An aspartate on one of the target's helices stands out at this site, a negative charge among mostly nonpolar neighbours. The target is a Nif11 domain-containing protein from Desulfovibrionaceae, and our binder is an 88-residue minibinder.

Target sequence: MTLIEHGELVRRALEYVQEERCRRPDAPLSSLLDEAGMRFNLTPLDAAQLARLFSETGQEPSAPCKR

Starting binder: HNLLKRRILKKLIKLLKMFVKLGMFSQVGFTVWLIVKAMGMSLDEAMKLVAKYIPKGKRKEVRRRAKNHIKNMSDEEAERIIKEIENQ

A model of the two together, with the target as the first chain:
Amino acid sequence: MTLIEHGELVRRALEYVQEERCRRPDAPLSSLLDEAGMRFNLTPLDAAQLARLFSETGQEPSAPCKR
Amino acid sequence: HNLLKRRILKKLIKLLKMFVKLGMFSQVGFTVWLIVKAMGMSLDEAMKLVAKYIPKGKRKEVRRRAKNHIKNMSDEEAERIIKEIENQ
């Protein structure tokens, strides 16, 4: 797989951050975002898009931890 | 080098400052690596250029992250990413 849409990489990274917030609720969001960028090899542009999903007023992703 | 390189440097510094503000210091390191590749300067020169934007307690981590990218990623991938940033 040499080409994955940037939106798909960001979506996978978003899911990772949401799951990790459940596992580590005390971890700073910035640390989790940075870890996601490393895990999914996000370019700086993709990492910036991911960060924007968490910084907009009234648009905090809420995915309650199930289990 | 030329006028194009000065324009990409300004964009890379803008991204670096944003990631510092956000606290995403692995991405700061990634951006320093892109400065190294875009400008053809050494890691030491790139760090000196942007040190004032990076908290003193984070400079060692940023340098380490940039050094790892130098070792682990190809010049072709860096060029592709730089062109994407140029097109912003």

That aspartate is D34, and it hydrogen-bonds to the backbone of binder residues F25, S26 and Q27. Nearby, the target's T43, P44, L45, A47 and A48 offer a surface for packing. Every structure you meet here, and every gain, loss or tie, is a computational estimate rather than a measurement.

Each design is built on the current lead, initially the starting binder, and its swaps carry forward only if it takes over. Swaps always name binder residues.

## Design 1

We begin with M18I, M24L and Q88M. M18 rests on the target's A48, M24 on its L33 and D34, and Q88 on its L45. Predicted binding after these swaps is weaker.

L24 and M88 keep those partners, with L24 adding target S30, but I18 loses A48. The binder's Q27 loses its backbone bond to D34, and its E61 comes near that like charge. Any of these changes could contribute.

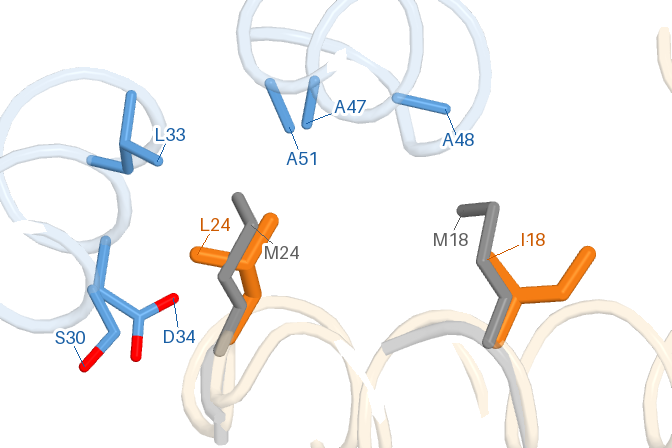
M24L and M18I near target L33, D34 and A48, with old side chains gray, new ones orange and target residues blue. These views use one predicted model apiece and draw its polar contacts as dashes; the description keeps to bonds found in a majority of the models.

## Design 2

Next come F19E and M24W. F19 lies against the target's P44, A47 and A48, and M24 against L33 and D34. Compared with the current lead, this binder shows a predicted loss of affinity.

No reliable pose emerges, so we can only speculate: glutamate brings charge to a nonpolar patch, and tryptophan may be too bulky.

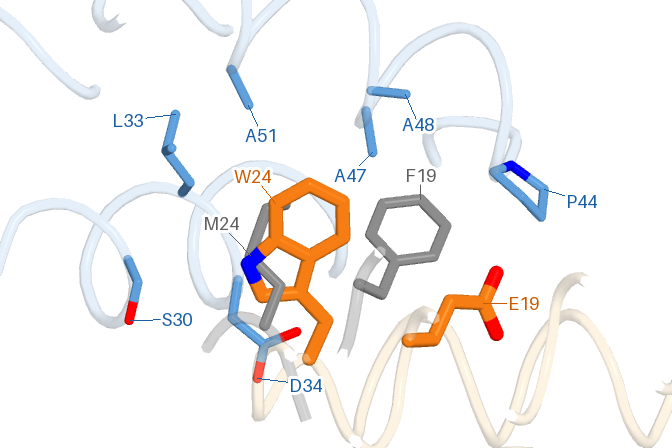
M24W and F19E beside target L33, D34, P44, A47 and A48.

## Design 3

M24K changes the methionine on target L33 and D34, while I81T changes an isoleucine in helix 5 that leans on target T43. The pair seems to diminish predicted affinity sharply.

Again the pose is uncertain. A lysine near an aspartate sounds attractive, but both swaps give up nonpolar character, which may matter more.

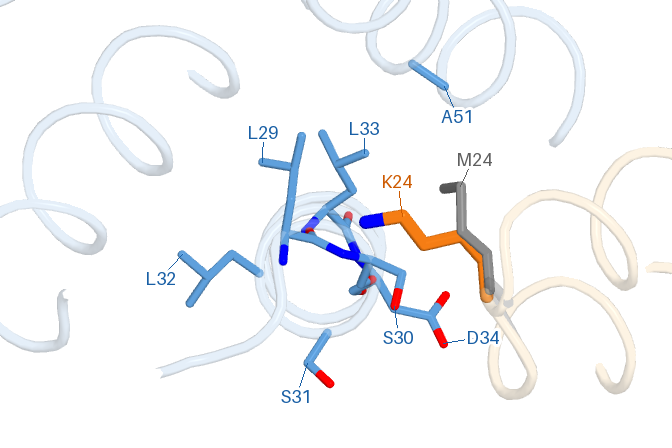
M24K laid onto the earlier design's pose, near target S30, L33 and D34.

## Design 4

Now consider G23A and F30Q. G23, in a loop, grazes the target's S30, and F30, in helix 2, covers its T43 and P44. Should these swaps be adopted, the target is expected to be held more tightly.

A23 still only grazes S30. Q30 keeps P44 and hydrogen-bonds to the backbone of target L42, something phenylalanine's ring cannot do. That bond plausibly explains the gain, even though the binder's R65 leaves target M38. This becomes the current lead.

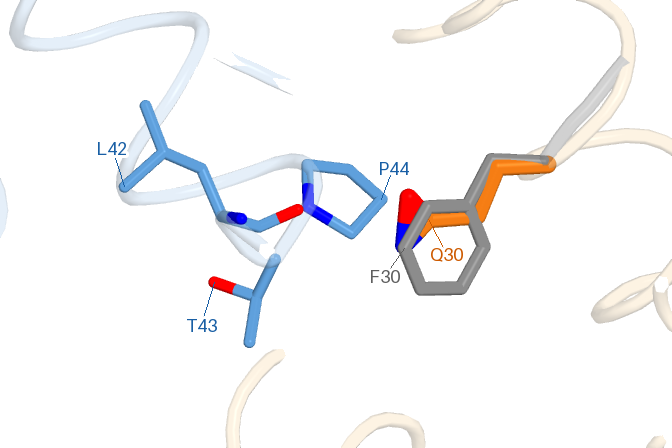
F30Q beside target L42, T43 and P44.

## Design 5

The binder is altered by M18Y, M24R and E84H. The methionines sit on target A48 and on L33 and D34, respectively, and E84 hydrogen-bonds to target H6. Its modelled grip is greatly loosened.

There is no trustworthy pose to inspect. A positive charge at 24 has now accompanied a steep drop twice, though never alone.

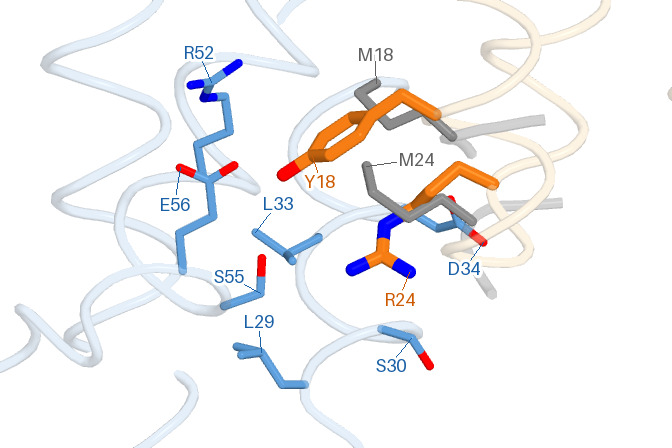
M24R and M18Y with target L33, D34, R52 and S55.

## Design 6

A23G restores the glycine beside target S30, and I70L changes a helix 4 residue with no lasting target contact. Per the model, these swaps probably leave recognition of the target intact.

The contacts stay the same too, which suggests that design 4 owes little to its alanine. We keep the current lead.

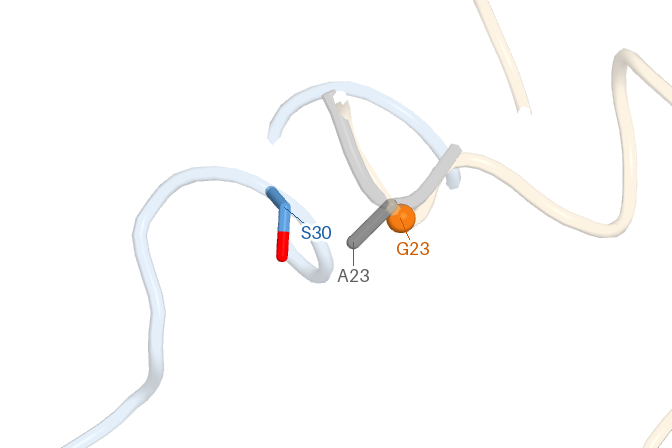
A23G next to target S30.

## Design 7

Here we have A23G, M24L and Q30F. A23 brushes target S30, M24 lies on L33 and D34, and the binder's Q30 bonds to the L42 backbone and touches P44. Computed binding after these swaps is weaker.

F30 regains T43 and the binder's R65 regains M38, but the bond to L42 is gone. That fits a useful role for glutamine, although L24, again reaching S30, may share the responsibility.

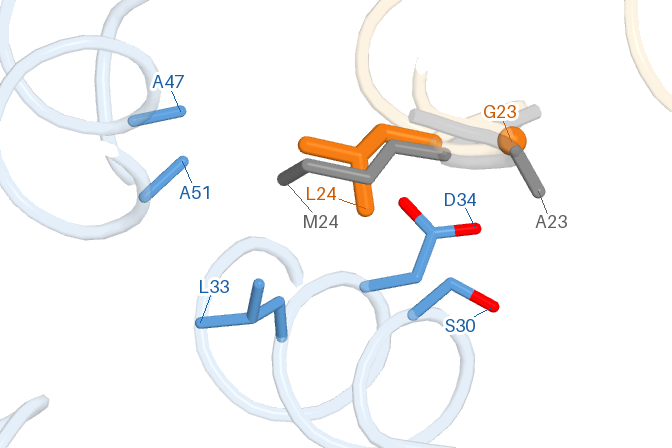
M24L and A23G near target S30, L33 and D34.

## Design 8

Take Q27L with E84D. Q27 bonds to target D34 through its backbone and contacts A47, while E84 bonds to target H6. Against the current lead, this binder shows a large predicted loss of affinity.

Yet both bonds survive, and L27 adds packing against D34. The binder's F19 slips off A48, but the contacts hardly explain so large a drop.

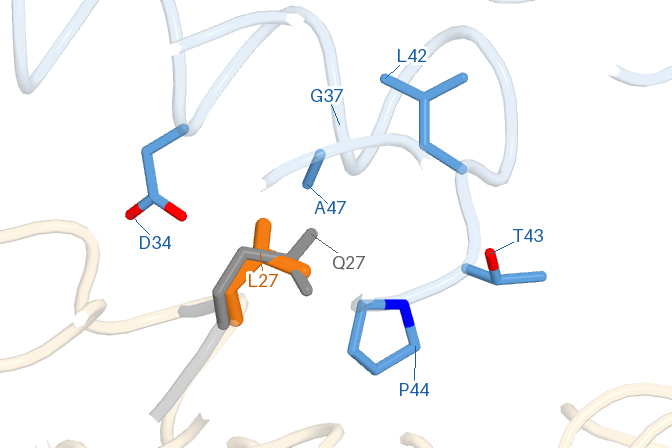
Q27L among target D34, L42, P44 and A47.

## Design 9

The swaps are M18I, L22K and F25A. M18 meets target A48, L22 skims S30 and A51, and F25 makes a backbone bond to D34. Together they seem to diminish predicted affinity.

I18 keeps A48 this time, A25 keeps the bond, and K22 packs against A51 and bonds to the backbone of target F54. The binder's L15 and I81 gain contacts, while its Q30 leaves P44. Extra contacts need not mean a better fit, and the cause remains unclear.

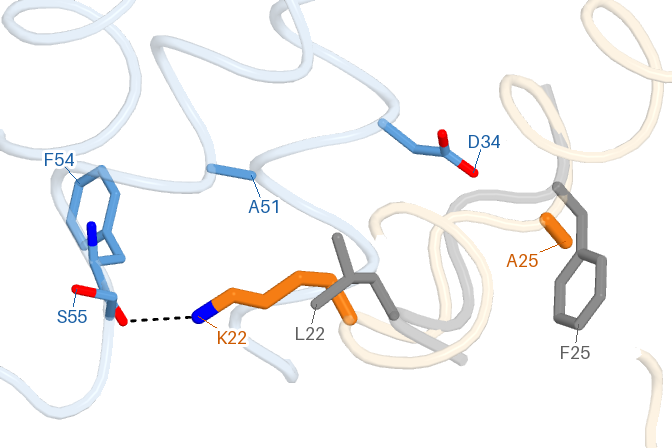
L22K and F25A with target D34, A51 and F54.

## Design 10

We turn to L22F, T31H and I85V. L22 lightly touches target S30 and A51, T31 lightly touches P44, and I85 rests on L45. Should these be adopted, the target is expected to be held far more weakly.

The complex cannot be placed with confidence. Two larger side chains might crowd the interface, or valine might fall short of L45.

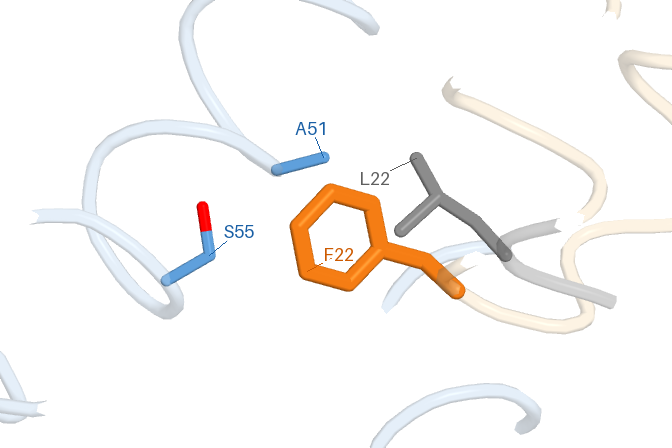
L22F near target A51 and S55.

## Design 11

The binder is altered by S26A and L34I. S26 bonds to target D34 through both backbone and side chain and touches M38, while the binder's L34 sits on P44. The predicted grip stays about as it was.

A26 keeps the backbone bond and packs against D34 and M38, while I34 only grazes P44. The serine hydroxyl looks dispensable, though new contacts from the binder's L15, M24 and I81 may compensate. The current lead stays.

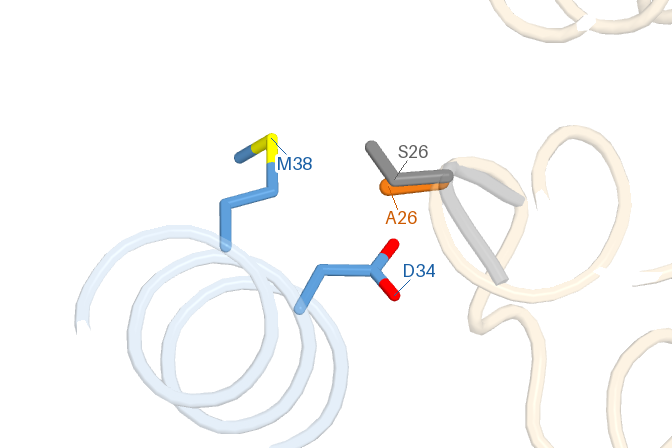
S26A beside target D34 and M38.

## Design 12

Now come F19H, W33F and M73K. F19 covers target P44, A47 and A48, whereas the binder's W33 and M73 have no persistent target contact. Per the model, the three probably enhance recognition of the target.

H19 keeps all three partners and adds a hydrogen bond to the P44 backbone. The binder's L15 settles on P44 and L45, and its L22 on A51. F33 stays out of contact and K73 just brushes target N41. A ring that both packs and bonds is the likeliest explanation, though it is not tested alone. All three swaps enter the current lead.

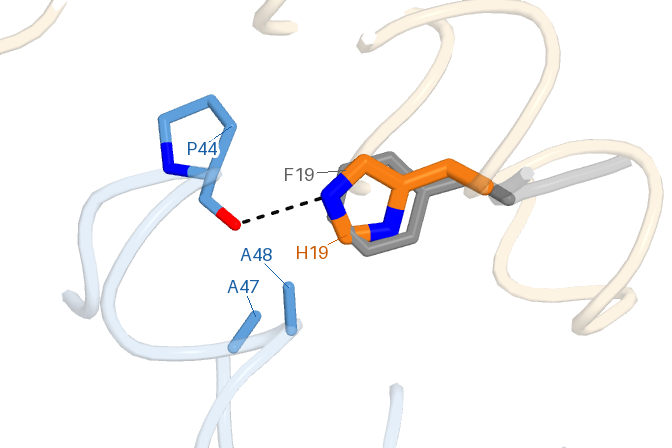
F19H against target P44, A47 and A48.

## Design 13

This design combines S26E, Q30V and L34H. S26 engages target D34 and M38, Q30 bonds to the L42 backbone, and both Q30 and the binder's L34 touch P44. Predicted binding after these swaps is much weaker.

V30 and H34 still reach P44, but valine cannot make the bond to L42. E26 keeps its backbone bond while pressing an acid against D34. Repulsion and the missing bond may both count.

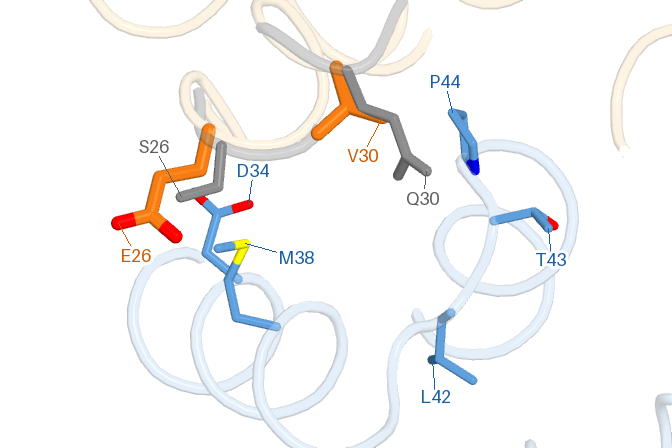
S26E and Q30V near target D34, M38, L42 and P44.

## Design 14

L15F and M18Q both fall in helix 1, where L15 contacts target P44 and L45, and M18 contacts A48. Relative to the current lead, this binder shows a steep loss of computed affinity.

F15 keeps both partners, but Q18 only skims A48 and R52, and the binder's I85 loses L45. Perhaps the ring displaces I85, or glutamine is too polar for A48.

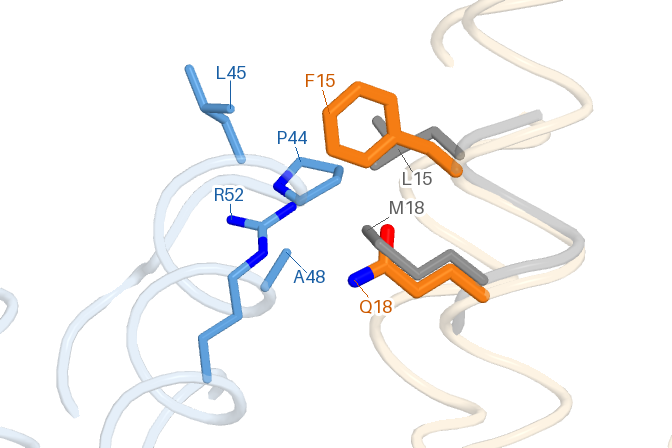
L15F and M18Q with target P44, L45, A48 and R52.

## Design 15

Here L15F joins M24F and Q27I. L15 lies on target P44 and L45, M24 on L33 and D34, and Q27 touches A47 and bonds to D34. These swaps seem to diminish modelled affinity greatly.

The phenylalanines keep the old contacts, and F24 adds A47. I27 packs against L42, P44 and A47 but loses the backbone bond to D34. Added bulk may be shifting the backbone away from the aspartate.

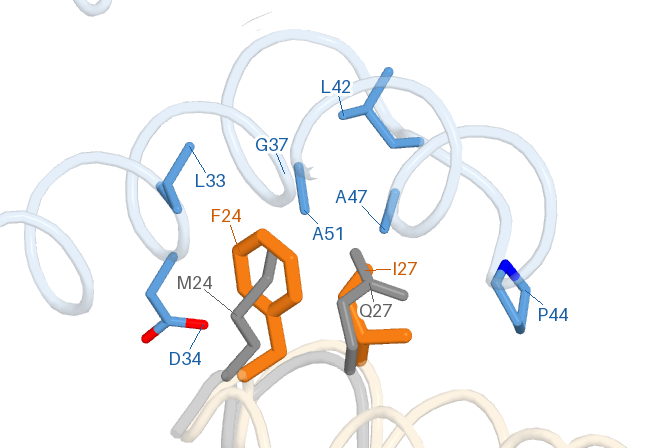
Q27I and M24F among target L33, D34, L42, P44 and A47.

## Design 16

Consider A23G, E61K and I70L. A23 grazes target S30, and neither E61 nor I70 is in regular contact with the target. Should these be adopted, the target is expected to be held more tightly.

G23 and L70 change no contacts, and together they made little difference in design 6. That points to K61, which now brushes D34. Replacing a negative charge with a positive one plausibly suits the aspartate. This is now the current lead.

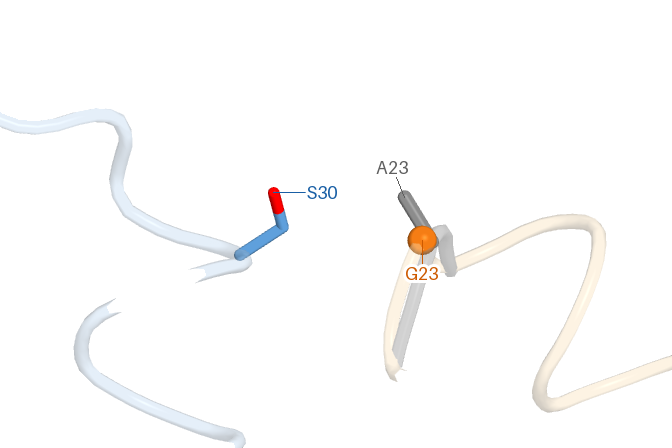
A23G beside target S30.

## Design 17

The binder is altered by L22S and I81L. L22 rests on target A51, and I81 on T43. Its predicted grip is greatly loosened.

L81 still contacts T43, but S22 only just reaches S30 and A51. Lost nonpolar packing is a reasonable guess, though the changed shape at 81 could also matter.

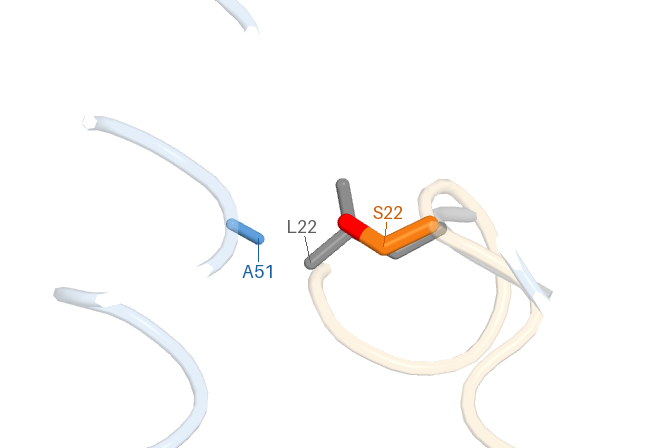
L22S next to target A51.

## What the target wants

The best overall is design 16, predicted to bind far better than the start. It carries F19H, F30Q, W33F, E61K, I70L and M73K, with glycine back at 23.

Final binder: HNLLKRRILKKLIKLLKMHVKLGMFSQVGQTVFLIVKAMGMSLDEAMKLVAKYIPKGKRKKVRRRAKNHLKNKSDEEAERIIKEIENQ

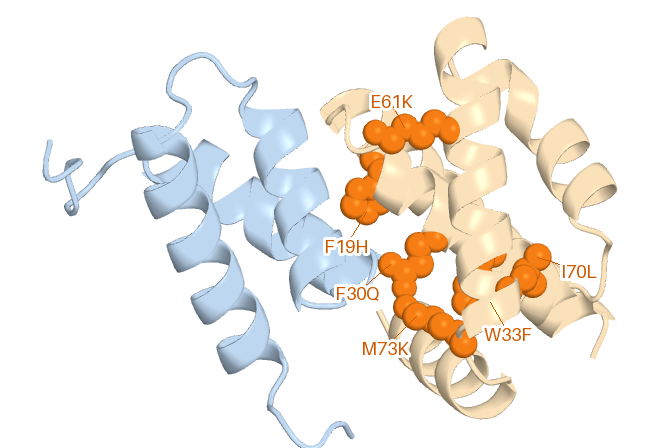
The whole final complex, with the target pale blue, the binder pale orange and side chains that differ from the start as orange spheres.

Around target D34, the predictions favor backbone hydrogen bonds from binder positions 25 to 27, serine or alanine at 26, and lysine over glutamate at 61. Along the target's backbone, they favor side chains that both pack and hydrogen-bond: histidine at 19 for P44, and glutamines at 27 and 30, which both bond to L42 in the final model.

For packing, they favor keeping the binder's L15, I85 and Q88 on L45, M18 on A48, L22 on A51, M24 on L33, L34 on P44 and I81 on T43. The binder's E84 bonds to H6, and its R65 rests on M38.

They weigh against extra acid near D34, phenylalanine at 15, nonpolar replacements for either glutamine at 27 or 30, and replacing the methionines at 18 and 24. Because the swaps always come in groups, treat each of these preferences as an inference.